Researcher: A tryptophan on a helix stands out in this site on a histidine phosphatase family protein from Streptomyces. The binder is an 89-residue minibinder.

Target sequence, possibly a single domain: MVIRHGEKPTSGQSGMDDSGRPDSKSLTARGWERAHALPKLFSPPRAGLARPETVFAAADQGPNAGAHRMRQTVTPLAKDLGLTVDTDFAEGSERRLAQAALTAPGPVLICWEHSRIPAIVAGLGAADTPGTPATWPDRFDLVWVFRRRSGSWSFTQVDQHLLPGDR

Starting binder: NSAAEADLEVDMDELFKKFFELLDYIGEKSPAARKQLDKDKELRIKFYVEFFRVLRRHGLLNKEMTEEDKEAVYKEAFEFLKKEIKKLQ

Backbone model:
Amino acid sequence: MVIRHGEKPTSGQSGMDDSGRPDSKSLTARGWERAHALPKLFSPPRAGLARPETVFAAADQGPNAGAHRMRQTVTPLAKDLGLTVDTDFAEGSERRLAQAALTAPGPVLICWEHSRIPAIVAGLGAADTPGTPATWPDRFDLVWVFRRRSGSWSFTQVDQHLLPGDR
Amino acid sequence: NSAAEADLEVDMDELFKKFFELLDYIGEKSPAARKQLDKDKELRIKFYVEFFRVLRRHGLLNKEMTEEDKEAVYKEAFEFLKKEIKKLQ
Repeated sequence: MVIRHGEKPTSGQSGMDDSGRPDSKSLTARGWERAHALPKLFSPPRAGLARPETVFAAADQGPNAGAHRMRQTVTPLAKDLGLTVDTDFAEGSERRLAQAALTAPGPVLICWEHSRIPAIVAGLGAADTPGTPATWPDRFDLVWVFRRRSGSWSFTQVDQHLLPGDR
Repeated sequence: NSAAEADLEVDMDELFKKFFELLDYIGEKSPAARKQLDKDKELRIKFYVEFFRVLRRHGLLNKEMTEEDKEAVYKEAFEFLKKEIKKLQ
């Protein structure tokens, strides 16, 4: 399962970091509201979803680290599930991430930067799966679900329906 | 959807300014509650989110608050905070 990070600030605006301070690389109030609501999707899982046993988010520390929003988005969910968020892989390492996801305890949830999600799908060997969009839509309220059965992939897109204004 | 668009267009700097004014109100009503907010990061984030939700419920996102608005909003937010602090005890 793959999700985009929660809502980010508009240009020149600040989100809120994990310490409650302004930060442009962190989630907005709506983004944090989404993060706190994610357990409703996965614990217990809604129809078409599964309870994660492994959670990845793009690294927000170290070389090639990006924004904090990916880790922040899944941190409340991971705590609810009794899991640690795996941040060993940065943006640009999607092939290595995908290999780790294929061998990780399943089901797997990945929170990533939307423009790089197609690279994850390719790294899974799932790029040609029927019904898979070429790019992630400009939305924060989706889940992409990839299932492998008998060596072939299937794809479904699930709407989160967590916040007012979700589609 | 216009609700999602309104939330995404919220001036975050003004929201922080309103949040800091709320923190001053909490400090006047209960110095102990303010002290708890100052030391508990998870509580602060949860309270910030609830304040945002209170503003949304009152239709006050991106609007100046009257004194009547502030009274209603601050009271509602403070009741949430008191309940959350009670859970920690």

How do the two meet?

Modeller: The binder's fourth helix lies against that tryptophan, Trp32, and the target's neighbouring Ala29, Arg30 and Glu33. Its second helix meets the target from Gln13 to Met16. All structures here are predicted, and every effect on binding is computed from them rather than measured. Each trial is compared with the reference, the best design so far.

Researcher: What does p.Met12Gln do in the binder's second helix?

Modeller: It is predicted to improve binding greatly, and becomes the reference. Met12 rests against the target's Gln13, Ser14 and Thr28, with a backbone hydrogen bond to Gln13. Glutamine keeps all but the Ser14 contact, and binder Asp11 gains a hydrogen bond to Gln13. An amide probably suits this polar patch better than a hydrophobic side chain.

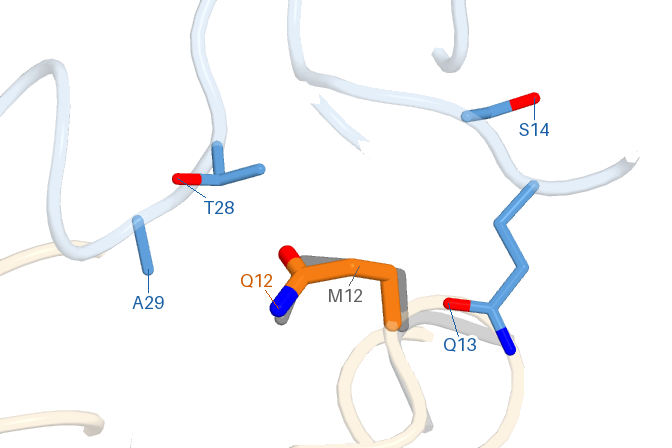
The p.Met12Gln change beside target Gln13, Ser14, Thr28 and Ala29, with the old side chain gray, the new one orange and target residues blue. Here and below, any dashes link polar atoms that lie close in one sampled model; only those that persist from model to model count as bonds in the text.

Researcher: And p.Phe16Asn, a turn further along?

Modeller: The calculation strongly favors it, so it is carried forward. Phe16 lies over the target's Ser14, Gly15, Met16 and Pro22. Asparagine still touches Met16 and hydrogen-bonds to the backbone of Ser14 and Gly15. Among other shifts, binder Gln12 gains a hydrogen bond to the target's Ala29 backbone, and binder Leu8 settles against target Arg30. The likely lesson is that exposed backbone wants a polar partner, which a phenyl ring cannot provide.

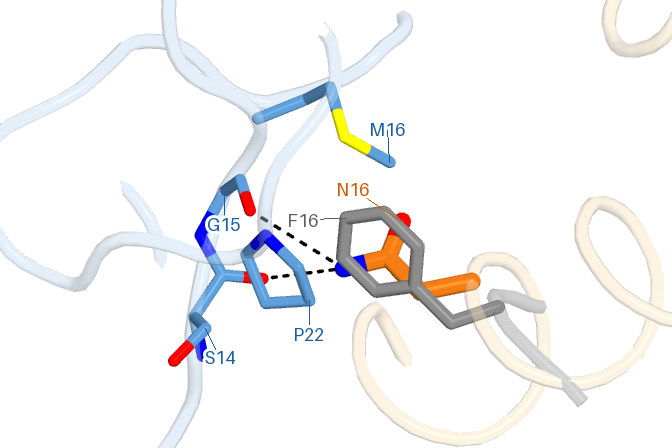
The p.Phe16Asn change with target Ser14, Gly15, Met16 and Pro22.

Researcher: What about the charge reversal p.Glu28Lys, in the same helix?

Modeller: It is about level by the score, and the reference stands. Neither side chain makes a lasting contact with the target, which probably explains why the charge matters little.

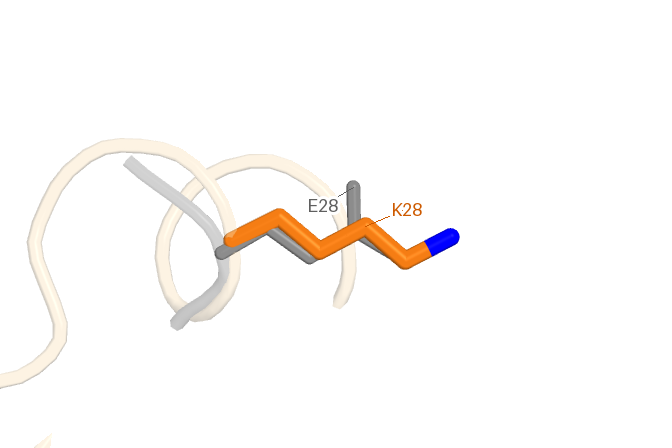
The p.Glu28Lys change, with no target residue near enough to draw.

Researcher: How does p.Asp7Pro fare in the first helix?

Modeller: Predicted binding is essentially unchanged, so Asp7 stays. Its salt bridge to target Arg30 gives way to proline contacts with Arg30 and Gly165. Either the new packing compensates, or the bridge contributes little.

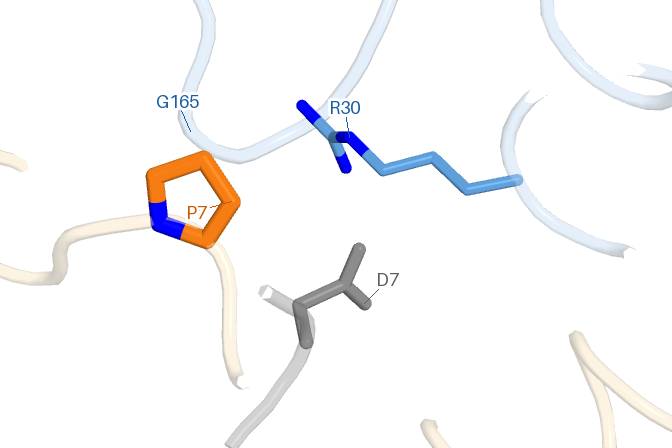
The p.Asp7Pro change near target Arg30 and Gly165, with the old binder laid onto the new pose.

Researcher: In the fourth helix, what follows from p.Arg56Val?

Modeller: It is predicted to impair binding and is dropped. Arg56 forms a salt bridge with target Glu33 and touches Pro164, despite sitting near the target's similarly charged Arg30. Valine holds no steady contact. The binder's Asp7 and Leu8 also let go of Arg30, and its Arg44 leaves target Gly20. Arginine's reach and pairing seem to outweigh any repulsion.

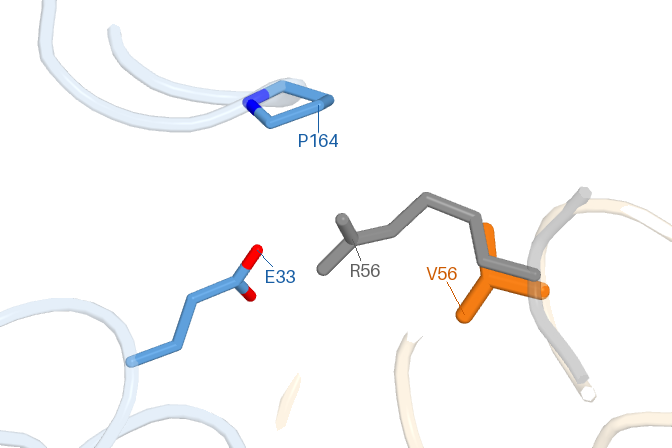
The p.Arg56Val change with target Glu33 and Pro164.

Researcher: Suppose p.Asp7Trp comes together with p.Lys41Trp.

Modeller: That pair is far inferior by the score, and neither is kept. Trp7 loses the salt bridge to target Arg30 and finds no replacement. Trp41, in the fourth helix, touches target Ser19 as lysine does, while binder Val49 loses target His36. The bulky rings may be hard to accommodate, but this trial cannot assign the loss to either one.

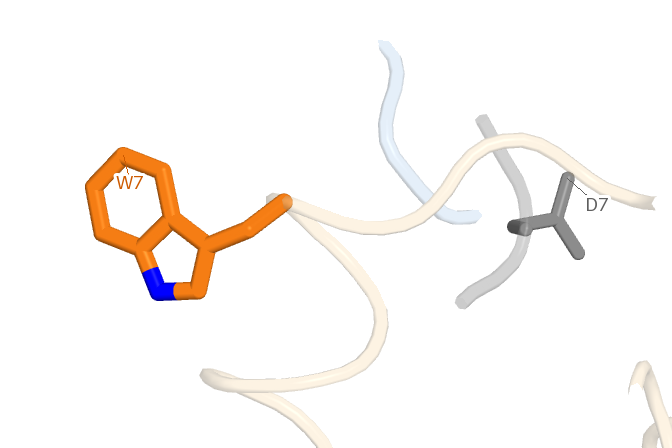
The p.Asp7Trp change, with the old binder laid onto the new pose and no target residue near enough to draw.

Researcher: What of p.Lys46Leu with p.Arg53Met, both in the fourth helix?

Modeller: The calculation has no clear preference, so the reference holds. Binder position 46 only grazes target His36 with either residue. Met53 gives up arginine's salt bridge to target Glu33 but still lies against that residue, hinting that packing matters more than charge here.

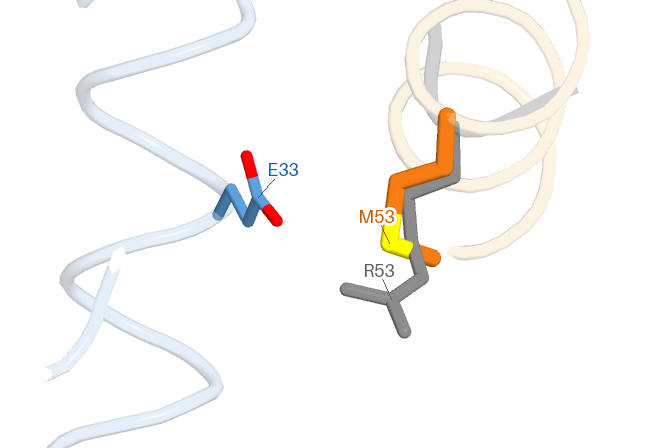
The p.Arg53Met change beside target Glu33.

Researcher: And p.Arg53His on its own?

Modeller: It is disfavored by the calculation and set aside. Histidine loses both the salt bridge and the packing against target Glu33. Since methionine keeps the packing, I infer that this position needs a long, flexible chain to reach across.

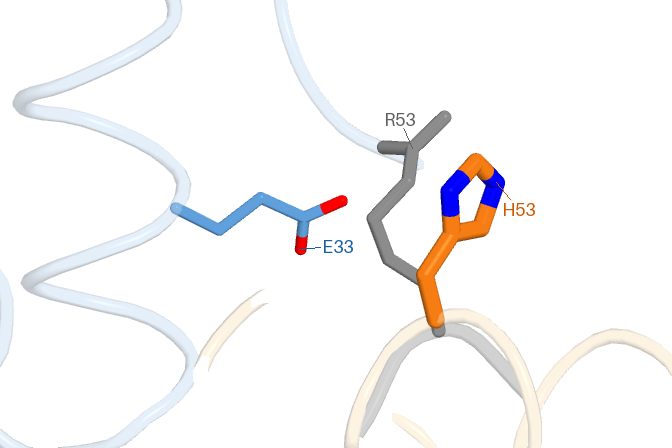
The p.Arg53His change beside target Glu33.

Researcher: Next door, what does p.Phe52Val do?

Modeller: It is predicted to impair binding severely, so Phe52 remains. The ring covers the target's Ala29, Arg30 and Glu33, whereas valine merely brushes Ala29 and Glu33. Binder Arg53 also stops packing against Glu33. New contacts from the binder's first helix to target Pro164 and Gly165 apparently cannot offset the gap that a short side chain leaves.

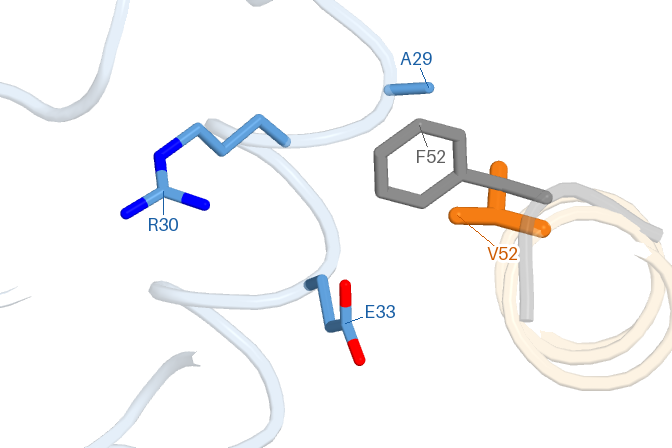
The p.Phe52Val change with target Ala29, Arg30 and Glu33.

Researcher: How about p.Tyr48Val, a turn earlier?

Modeller: By the score it is far inferior, and it is not adopted. Tyr48 spans the target's Met16, Ala29 and Trp32, linking the strand and helix sides of the site. Valine reaches only Met16, and binder Phe20 loses its own contact with that methionine. Losing the span is the probable cost.

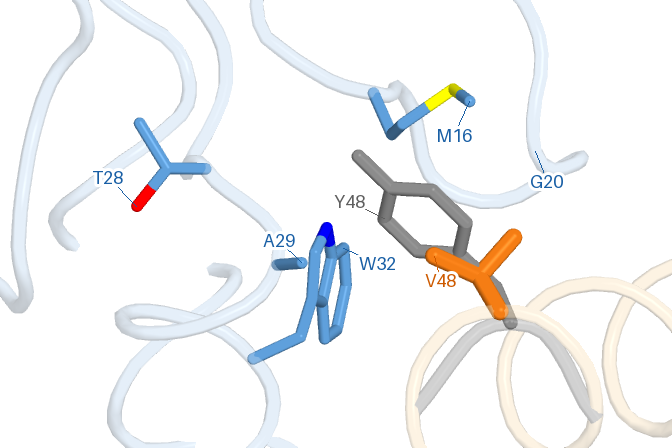
The p.Tyr48Val change among target Met16, Gly20, Thr28, Ala29 and Trp32.

Researcher: What if p.Tyr48Ile is combined with p.Leu8Arg in the first helix?

Modeller: The calculation strongly disfavors the combination, and the reference stays. Ile48 touches target Met16 and Gly20 but misses Ala29 and Trp32. Arg8 trades leucine's contact with target Arg30 for packing and a hydrogen bond to the Gly165 backbone, and comes near the target's positive Arg167. Binder Asn16 also loses its bond to target Gly15. Either change could contribute, though the shortened reach at position 48 echoes the valine trial.

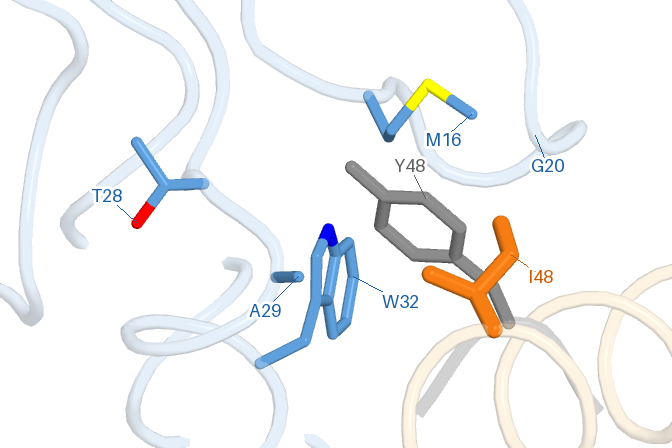
The p.Tyr48Ile change among target Met16, Gly20, Thr28, Ala29 and Trp32.

Researcher: What happens with p.Asp7Thr plus p.Ile45Leu?

Modeller: They leave predicted binding about the same and are not retained. Leu45, in the fourth helix, meets target Asp18 and Trp32 just as isoleucine does. Thr7 has no stable contact, binder Leu8 leaves target Arg30, and binder Arg44 leaves target Gly20. Similar losses accompany p.Arg56Val, which suggests that its penalty comes mainly from position 56 itself.

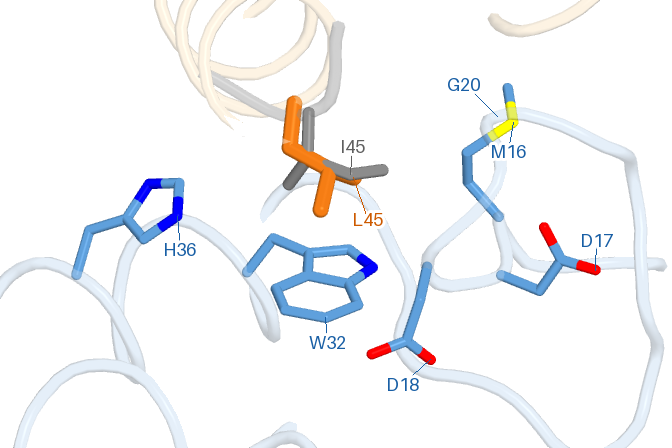
The p.Ile45Leu change with target Met16, Asp17, Asp18, Gly20, Trp32 and His36.

Researcher: How does p.Phe52Leu compare with the reference?

Modeller: It is roughly equal by the score, so phenylalanine stays. Leucine gives up target Arg30 but remains packed against Ala29 and Glu33. Set beside valine, it suggests that the position needs enough hydrophobic reach, with aromaticity optional.

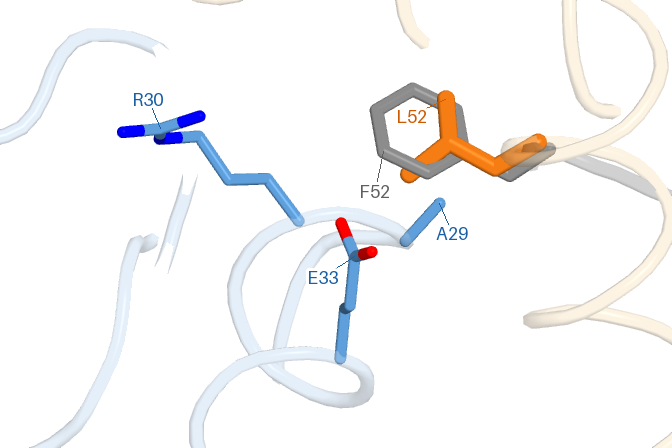
The p.Phe52Leu change with target Ala29, Arg30 and Glu33.

Researcher: And p.Arg53Lys?

Modeller: The calculation is indifferent, and arginine is kept. Lysine lies against target Glu33 without forming the salt bridge, while binder Phe52 loses its Glu33 contact. This fits the methionine and histidine results: the side chains that hold their ground are those that still reach Glu33, charged or not.

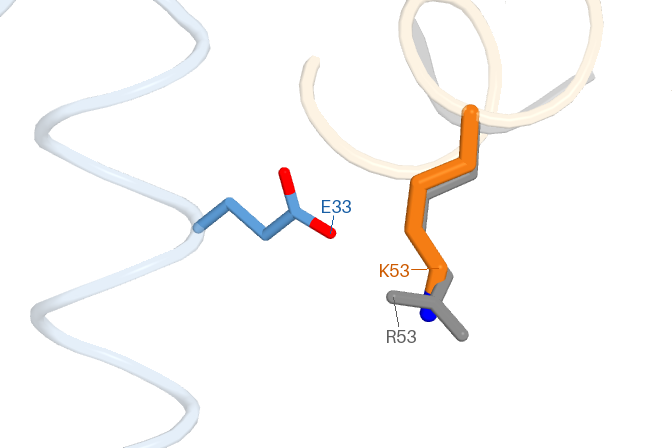
The p.Arg53Lys change beside target Glu33.

Researcher: What about p.Glu9Asn, in the loop after the first helix, with p.Arg44Lys in the fourth?

Modeller: Together they are predicted to improve binding, and both enter the reference. Position 9 has no steady target contact before or after. Lys44 stays against target Gly20 but loses arginine's hydrogen bond to the Ser19 backbone. The contacts do not explain the gain, and neither change can be credited alone.

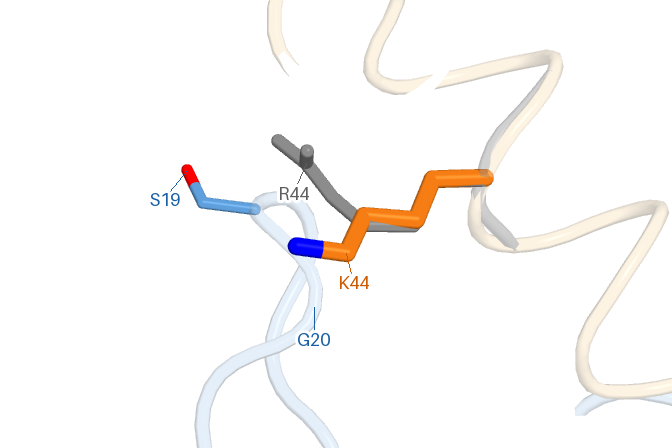
The p.Arg44Lys change with target Ser19 and Gly20.

Researcher: Which design comes out best overall?

Modeller: The one carrying p.Glu9Asn, p.Met12Gln, p.Phe16Asn and p.Arg44Lys. It is far superior to the start by the score, and its interface is predicted with confidence.

Final binder: NSAAEADLNVDQDELNKKFFELLDYIGEKSPAARKQLDKDKELKIKFYVEFFRVLRRHGLLNKEMTEEDKEAVYKEAFEFLKKEIKKLQ

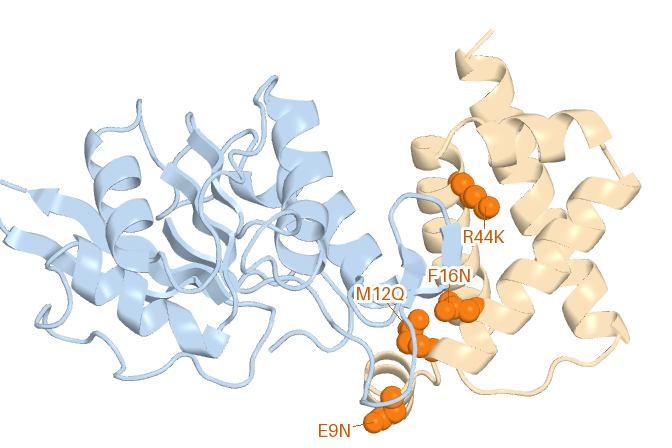
The whole final complex, with the target pale blue, the binder pale orange and side chains that differ from the start as orange spheres.

Researcher: So what does this target want from a binder?

Modeller: Along the target's Gln13 to Gly15, the predictions favor amides over hydrophobic side chains: glutamine at binder position 12, and asparagine at 16 to hydrogen-bond with the backbone. Against the target helix they favor size and reach. That means tyrosine at binder position 48 to span target Met16, Ala29 and Trp32, phenylalanine or leucine at 52, and isoleucine or leucine at 45. Target Glu33 is best met by a long chain at binder position 53 and a salt-bridging arginine at 56.

Binder Asn9 and Lys44 are favored as a pair, while positions 7 and 28 tolerate some variation. The predictions argue against short, branched residues at 48, 52 and 56, histidine at 53, and tryptophans placed together at 7 and 41.